# An antibody Fv against an AHH domain-containing protein

The starting design is an antibody Fv seated on a mostly helical surface of its target, an AHH domain-containing protein from Pseudomonadota.

Target: LGWCSTNLGKNMGARKGDGMGNHHLIPEEILSNPQYANMFERLKLVGFNGDGASNGIFLPGSKGLTQKINLPGHWSNHGKYTDVIESKVSNLSKMFEAGKLSDTQLVLGIGKIQNFAREGLEANRFVVDAITGRLL

Starting design: VH: EVQLVQSGAEVKKPGSSVKVSCKASGGTFSSQAISWVRQAPGQGLEWMGGISLFFGSINYAQKFQGRVTITADESTSTAYMELSSLRSEDTAVYYCARLPVTLSKSGFSWGQGTLVTVSS VL: NFMLTQPHSVSESPGKTVTISCTRSSGSIDSNPVYWYQQRPGSAPTTVIYRNTNRPSGVPDRFSGSIDSSSNSASLTISGLKTEDEADYYCQSFDDSSASWVFGGGTKLTVL

The predicted pose of the binder on its target:
């Protein structure tokens, strides 16, 4: 797949110099993982774009800004976050591969994962670095 | 089980515009992706564009870029295709269809078609 | 951008088997699934094959779809031909580069 964080920024209308980073709600590592490729290739055909604005959120890109706007910081890898999201994607992918999902259930299932991620980030429910506030 | 019902036939003059409607019933409209396909007399099927409301995506075939506008109204479960600057070669039957990617054996549907005749 | 090329017409006798080809001009046929549609005169198309090989409910098992990666093509095979199979048939696939659906040119099947 050729997912790129700069394409996400363009689609979200990122502003240069505002100190915010572009964060994929479903991370690129998951979107490009062969285990889930059949599902994401299917979602592409109904309009899903991993670099689309619906899969993005702005997070502070520095320690200082992280403290000001009460969101997790985004300036490095976030493997613990990715693992949490991946458990949800893996469950959906298993149902998809078993033939248990209608088209509507698949589309809404992706939406539920994205909402889970967005709400969790906004409510600080993901693990962060205790000193810097960076999303881990 | 999704049924698509289109607006009636239209006769148009060159240079004008036409707007065809496609009302969906059955299923959840916001999770559907609707395509528009046309067929000129004696010719094959030609994809014009499509809309996916849930993911916020609209795509147009390059041939129609700049002349076609696809929209949808969630409150009425209706998709629309508007084609501007009509020419006689735009005479065709226009179909709406769900994207053919359904995971079930029974999720495929096409509208009944709308004949648009462009004559001077 | 790619094209899907189908023979313009094919004909065969009742009870026999016909195969309609669908050749992709650039990129791999394996990149995206192929769909097949039947269109009788005066009617909207109906799906006879989805995702390469699958039949929707109500489509007889004498309709089958296949992919040949070496010739970069898909095929629709109709066995035990009946006069009711006389129709136009279209293949379809997705073009990643333009996020667009592409139809083949169509094949008129005549059952003699």
């Amino acid at each position: 797949l050729g997912w790129c964080s700069t394409n996400l920024g363009k689609n979200m209308g990122a502003r240069k110099g505002d100190g915010m980073g572009n964060h994929h709600l479903i991370p690129e590592e998951i979107l490009s993982n062969p285990q889930y490729a059949n599902m994401f290739e299917r979602l592409k055909l109904v309009g899903f774009n991993g670099d689309g604005a619906s899969n993005g959120i702005f997070l502070p890109g520095s320690k200082g800004l992280t403290q000001k706007i009460n969101l997790p910081g985004h300036w490095s890898n976030h493997g613990k976050y990715t693992d949490v999201i991946e458990s949800k994607v893996s469950n959906l992918s298993k149902m998809f591969e078993a033939g248990k999902l209608s088209d509507t259930q698949l589309v809404l299932g992706i939406g539920k994962i994205q909402n889970f991620a967005r709400e969790g980030l906004e409510a600080n429910r993901f693990v962060v670095d205790a000193i810097t506030g960076r999303l881990l | 089980e999704v049924q698509l019902v289109q607006s009636g036939a239209e006769v148009k003059k060159p240079g004008s515009s036409v707007k065809v409607s496609c009302k969906a019933s059955g299923g959840t409209f916001s999770s559907q992706a609707i395509s528009w396909v046309r067929q000129a007399p004696g010719q094959g099927l030609e994809w014009m564009g499509g809309i996916s409301l849930f993911f916020g995506s609209i795509n147009y075939a390059q041939k129609f870029q700049g002349r076609v506008t696809i929209t949808a109204d969630e409150s009425t479960s209706t998709a629309y295709m508007e084609l501007s600057s009509l020419r006689s070669e735009d005479t065709a039957v226009y179909y709406c269809a769900r994207l053919p990617v359904t995971l079930s054996k029974s999720g495929f549907s096409w509208g009944q078609g709308t004949l648009v005749t462009v004559s001077s | 951008n790619f094209m899907l090329t189908q023979p313009h017409s094919v004909s065969e006798s009742p009870g026999k088997t016909v195969t309609i080809s669908c050749t992709r001009s650039s990129g791999s046929i394996d990149s995206n699934p192929v769909y097949w549609y039947q269109q009788r005169p005066g009617s909207a198309p109906t799906t006879v094959i989805y995702r390469n090989t699958n039949r929707p409910s109500g489509v007889p098992d004498r309709f089958s779809g296949s992919i040949d990666s070496s010739s970069n093509s898909a095929s629709l095979t109709i066995s035990g031909l009946k006069t009711e199979d006389e129709a136009d048939y279209y293949c379809q696939s997705f073009d990643d580069s333009s996020a667009s659906w592409v139809f083949g040119g169509g094949t008129k099947l005549t059952v003699l």

Every structure and outcome here is predicted; nothing was measured. Numbering is sequential along each chain. Binder residues and mutations are marked VH or VL, and unmarked residues belong to the target.

VH F54 and VH F55 lie against a nonpolar patch around V107, while VH R98 forms a salt bridge with D103. The VL loops gather around K44 and L45. Each mutant is compared with the template, the best design up to that point.

## The VH loops, from G47 to T104

Q: What does VH T28->H/S57->N do?

A: The modelled interface improves, and this mutant becomes the template. VH H28 rests against T104, which threonine only grazed, and VH N57 retains serine's hydrogen bond to the G47 backbone. The added packing may help, but neither mutation is tested alone.

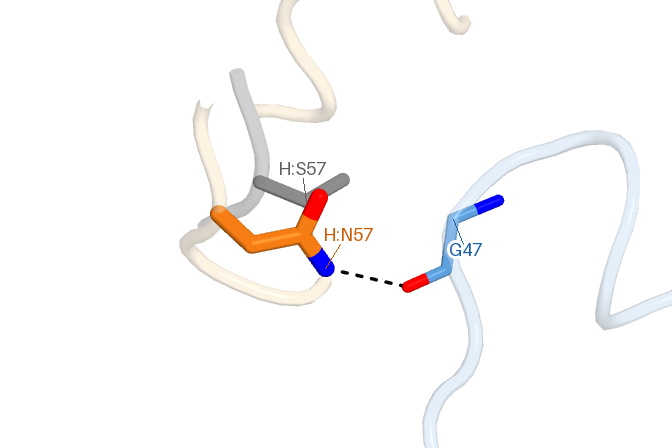
VH S57->N beside G47, with the old side chain gray, the new one orange and the target blue. Only one of the repeated predictions is pictured each time, with dashes for its possible hydrogen bonds; the description keeps to bonds found in a majority of the models.

Q: How does VH H28->T/V101->A compare?

A: Computed binding goes down sharply, and no reliable pose emerges. In the template, VH H28 touches T104, while VH V101 fits against R42, V46 and D103. Alanine can still make backbone hydrogen bonds, but probably leaves some of valine's space empty.

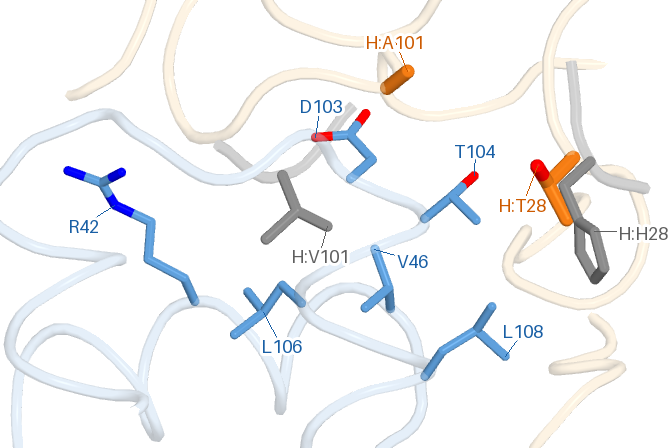
VH H28->T/V101->A, overlaid on the template's pose near R42, V46, D103 and T104.

Q: What happens with two serines, VH F55->S/N57->S?

A: The calculation strongly disfavors them and cannot place the Fv with confidence. VH F55 nestles among L43, V46, G47, F48, V107 and I110, a nonpolar surface that serine could hardly cover. The starting design accommodates VH S57, so losing the ring is the likelier cause.

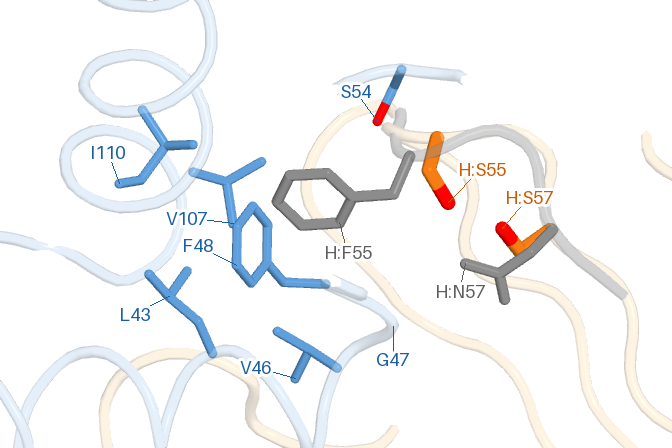
VH F55->S/N57->S, overlaid on the template's pose near L43, V46, G47 and F48.

Q: And VH N57->T/V101->Y?

A: This mutant is far inferior by the score. VH T57 keeps the bond to G47. VH Y101 reaches F96 and L106 but gives up V46, and VL R51 loses its packing against R42. The ring may be too bulky here, though the threonine could share the blame.

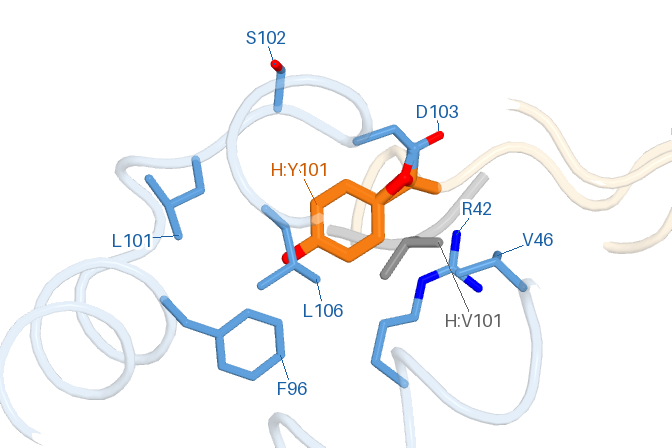
VH V101->Y among R42, V46, F96, D103 and L106.

Q: Where does VH F55->M/L103->T lead?

A: The modelled interface deteriorates badly, leaving the pose uncertain. Methionine is nonpolar, but its flexible chain may replace a flat ring poorly against V46 and V107. The other mutation shortens VH L103, which lay against L101 and S102, so either could matter.

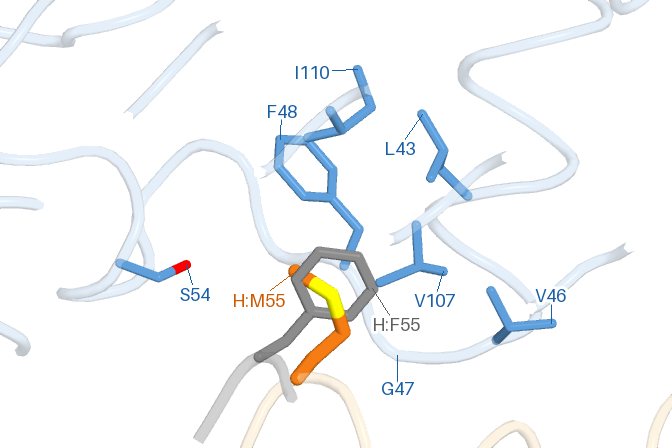
VH F55->M facing L43, V46, F48, V107 and I110.

Q: What follows from changing the charge with VH R98->Q/P100->D?

A: Computed binding goes down. The salt bridge to D103 disappears, and VH D100 only brushes R42 and D103. Removing a positive charge and adding a negative one near an aspartate plausibly costs more than a new contact between VH S52 and G47 returns.

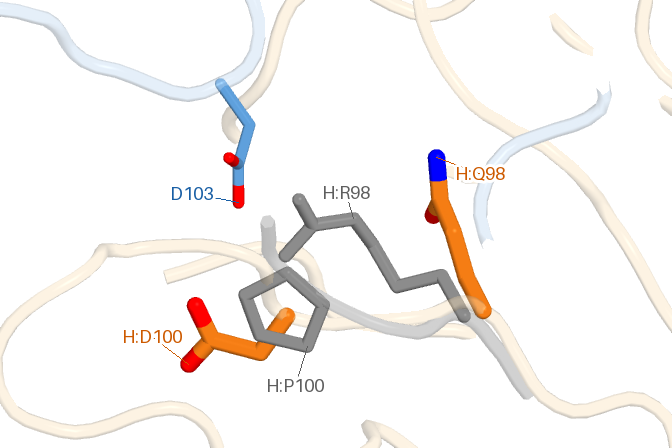
VH R98->Q/P100->D near D103.

Q: How does VH S31->Q/S52->Y fare?

A: It is heavily disfavored by the calculation, with no dependable pose. Both serines make hydrogen bonds in the template, VH S31 to T104 and VH S52 to the V46 backbone. Such close approaches may leave little room for longer side chains.

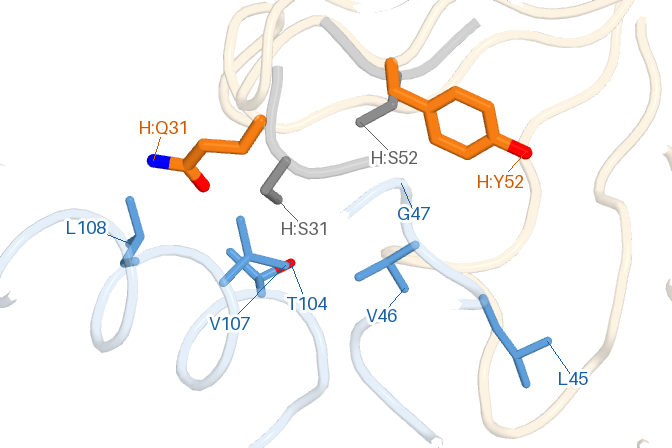
VH S31->Q/S52->Y near V46, G47, T104 and V107.

Q: What about VH H28->T/N57->L?

A: By the score it is much inferior, and its placement is unresolved. The histidine against T104 is removed, and leucine's side chain cannot reproduce asparagine's hydrogen bond to G47. Leaving that backbone without a polar partner may be costly.

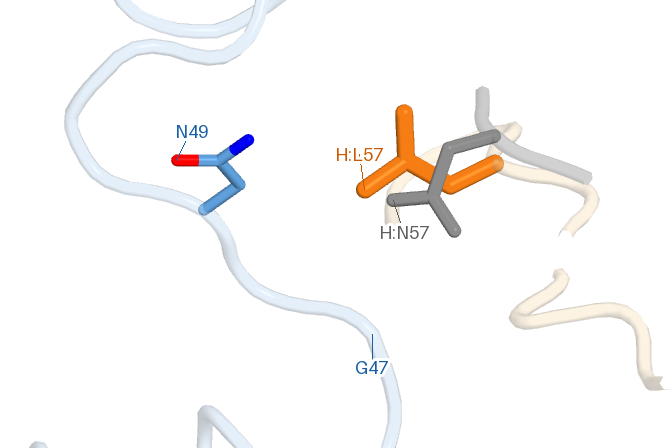
VH N57->L, overlaid on the template's pose beside G47 and N49.

Q: What if both chains change, with VH H28->A/N57->V and VL S31->R?

A: Computed binding goes down steeply, without a trustworthy pose. Valine also lacks a polar group for G47, and alanine offers T104 little surface. VL S31 only skimmed E41 and K44, where arginine could meet either charge. The three effects cannot be separated.

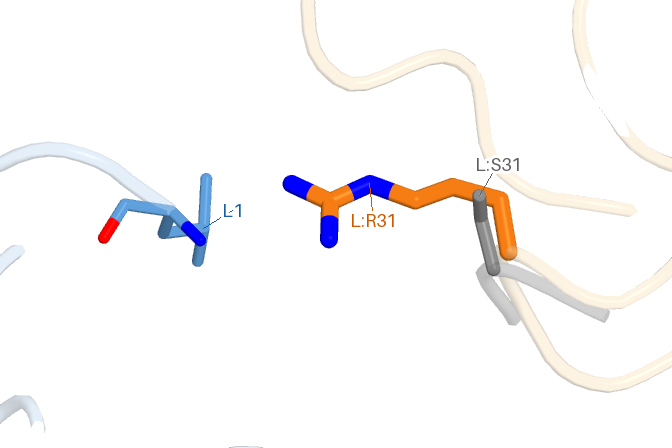
VL S31->R, overlaid on the template's pose with target residue L1.

## Around L45, V46 and V107

Q: What do two threonines, VH S52->T/F54->T, bring?

A: The calculation favors the pair, and both enter the template. VH T52 preserves the hydrogen bond to V46. VH T54 still touches V107 but loses L108 and G111. Meanwhile VH S31 reaches L108, VH T102 meets R42, and the VH F55 backbone bonds to the target's S54. Removing the ring may let neighboring residues settle closer.

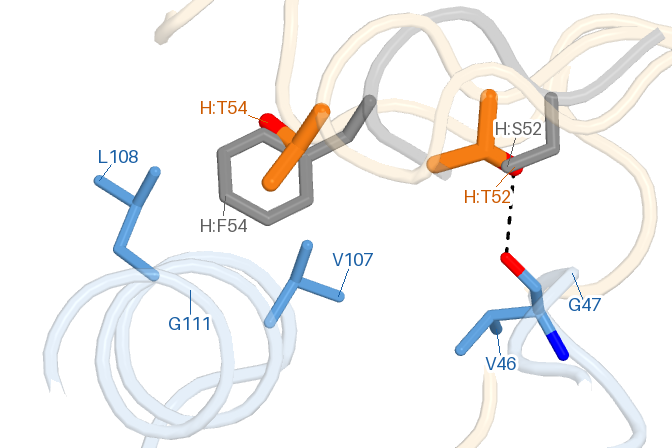
VH S52->T/F54->T near V46, V107, L108 and G111.

Q: How does the model respond to VH T52->F with VL W101->Y?

A: The modelled interface deteriorates severely, and no clear pose remains. Phenylalanine removes the hydroxyl that bonded to V46 and adds bulk. Tyrosine may also cover L45 less well than VL W101 did.

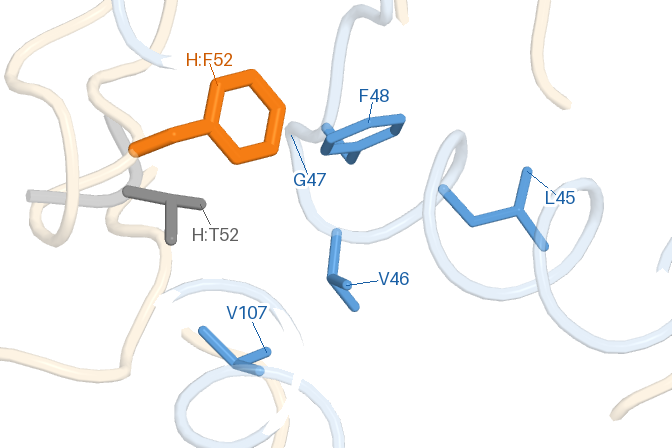
VH T52->F, overlaid on the template's pose near L45, V46, G47 and V107.

Q: What comes of VH L103->S/S104->R with VL Y35->L?

A: Computed binding is about level, so the template stays. VH S103 trades leucine's broad packing and backbone bond to D103 for a hydrogen bond to the L101 backbone. VH R104 and VL L35 make no lasting contact, and their predecessors made little. VH T102 gains packing on D103, while T104 loses its contact with VH H28 and its bond to VH S31. These shifts may roughly cancel.

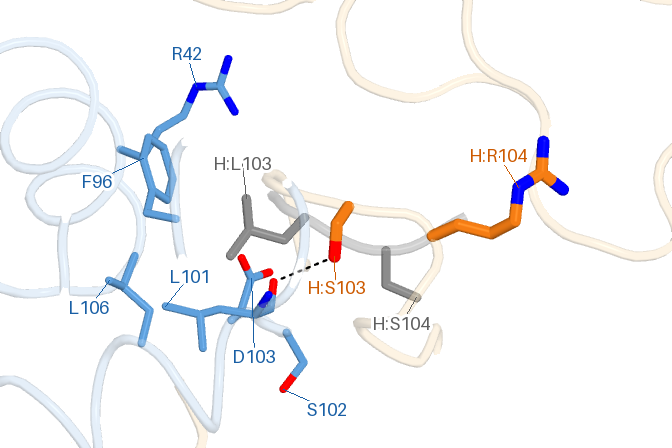
VH L103->S/S104->R near R42, F96, L101 and D103.

Q: And two leucines, VH A33->L/T52->L?

A: They are strongly disfavored by the calculation. Both touch V46, and VH L52 also reaches V107, but the hydrogen bond to the V46 backbone is gone. VH V101 gains contacts, while VH F55, VH P100 and VH L103 each lose some packing. Extra nonpolar bulk seems a poor exchange for the bond.

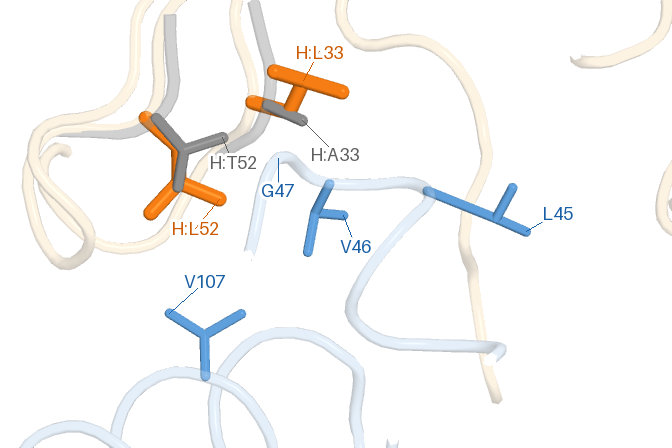
VH A33->L/T52->L around L45, V46, G47 and V107.

Q: Which way does VH H28->T/A33->Y/N57->S go?

A: Computed binding goes up, and all three mutations are carried forward. VH T28 still meets T104, VH Y33 lies against V46, and VH S57 both bonds to and rests on G47. VH F55 and VH L99 gain contact with V46, and VH T54 with L108, although the third VH loop sheds some packing on R42 and L45. Fuller enclosure of V46 may explain the gain, but tyrosine's share is not isolated.

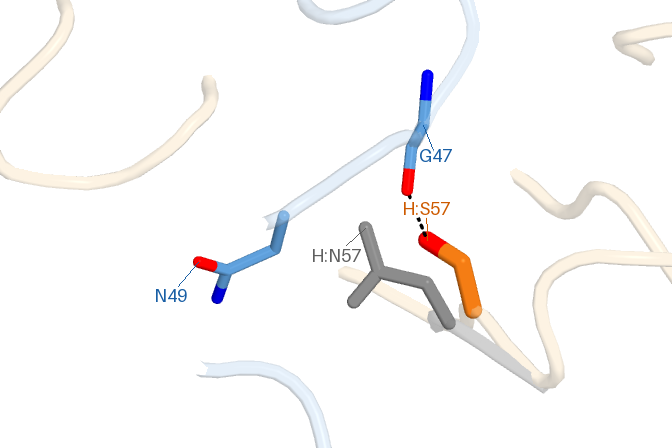
VH N57->S beside G47 and N49.

Q: What is the effect of VH S31->R/P100->I?

A: The mutant is far inferior by the score and cannot be positioned reliably. Arginine may crowd the space where VH S31 meets T104, V107 and L108. VH P100 has little target contact, but replacing a proline could alter the loop's shape.

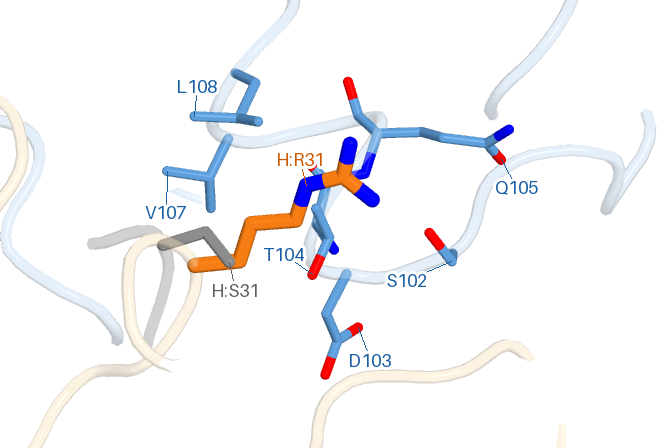
VH S31->R, overlaid on the template's pose near T104, V107 and L108.

## The whole interface

The best design of the series differs from the start by VH A33->Y/S52->T/F54->T and is far superior to it by the score.

Its sequence: VH: EVQLVQSGAEVKKPGSSVKVSCKASGGTFSSQYISWVRQAPGQGLEWMGGITLTFGSINYAQKFQGRVTITADESTSTAYMELSSLRSEDTAVYYCARLPVTLSKSGFSWGQGTLVTVSS VL: NFMLTQPHSVSESPGKTVTISCTRSSGSIDSNPVYWYQQRPGSAPTTVIYRNTNRPSGVPDRFSGSIDSSSNSASLTISGLKTEDEADYYCQSFDDSSASWVFGGGTKLTVL

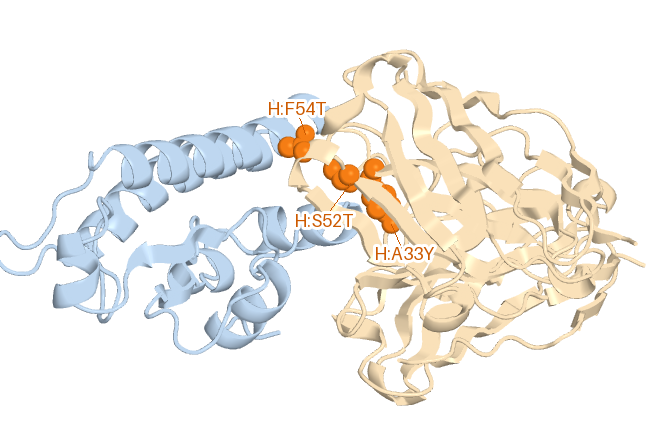
The final complex, with the target pale blue, the binder pale orange and VH A33->Y/S52->T/F54->T as orange spheres.

The predictions favor nonpolar cover around V46 and V107: phenylalanine at VH 55, valine at VH 101 and, in the best combination, tyrosine at VH 33. Threonine suffices at VH 54. The backbone of V46 and G47 suits small hydrogen-bonding partners, serine or threonine at VH 52 and serine or asparagine at VH 57.

Around this center, VH S31 bonds to T104 and VH T102 to D103. VL N32 and VL D96 give K44 polar partners, while VL P33, VL F94 and VL W101 cover L45. Most of these supporting positions are never varied.

Because the mutations come in groups, the cautions are inferences. The predictions argue against bulk at VH 31 or VH 52, purely nonpolar side chains at VH 57, losing the VH F55 ring, markedly resizing VH V101, and making the binder more negative beside D103.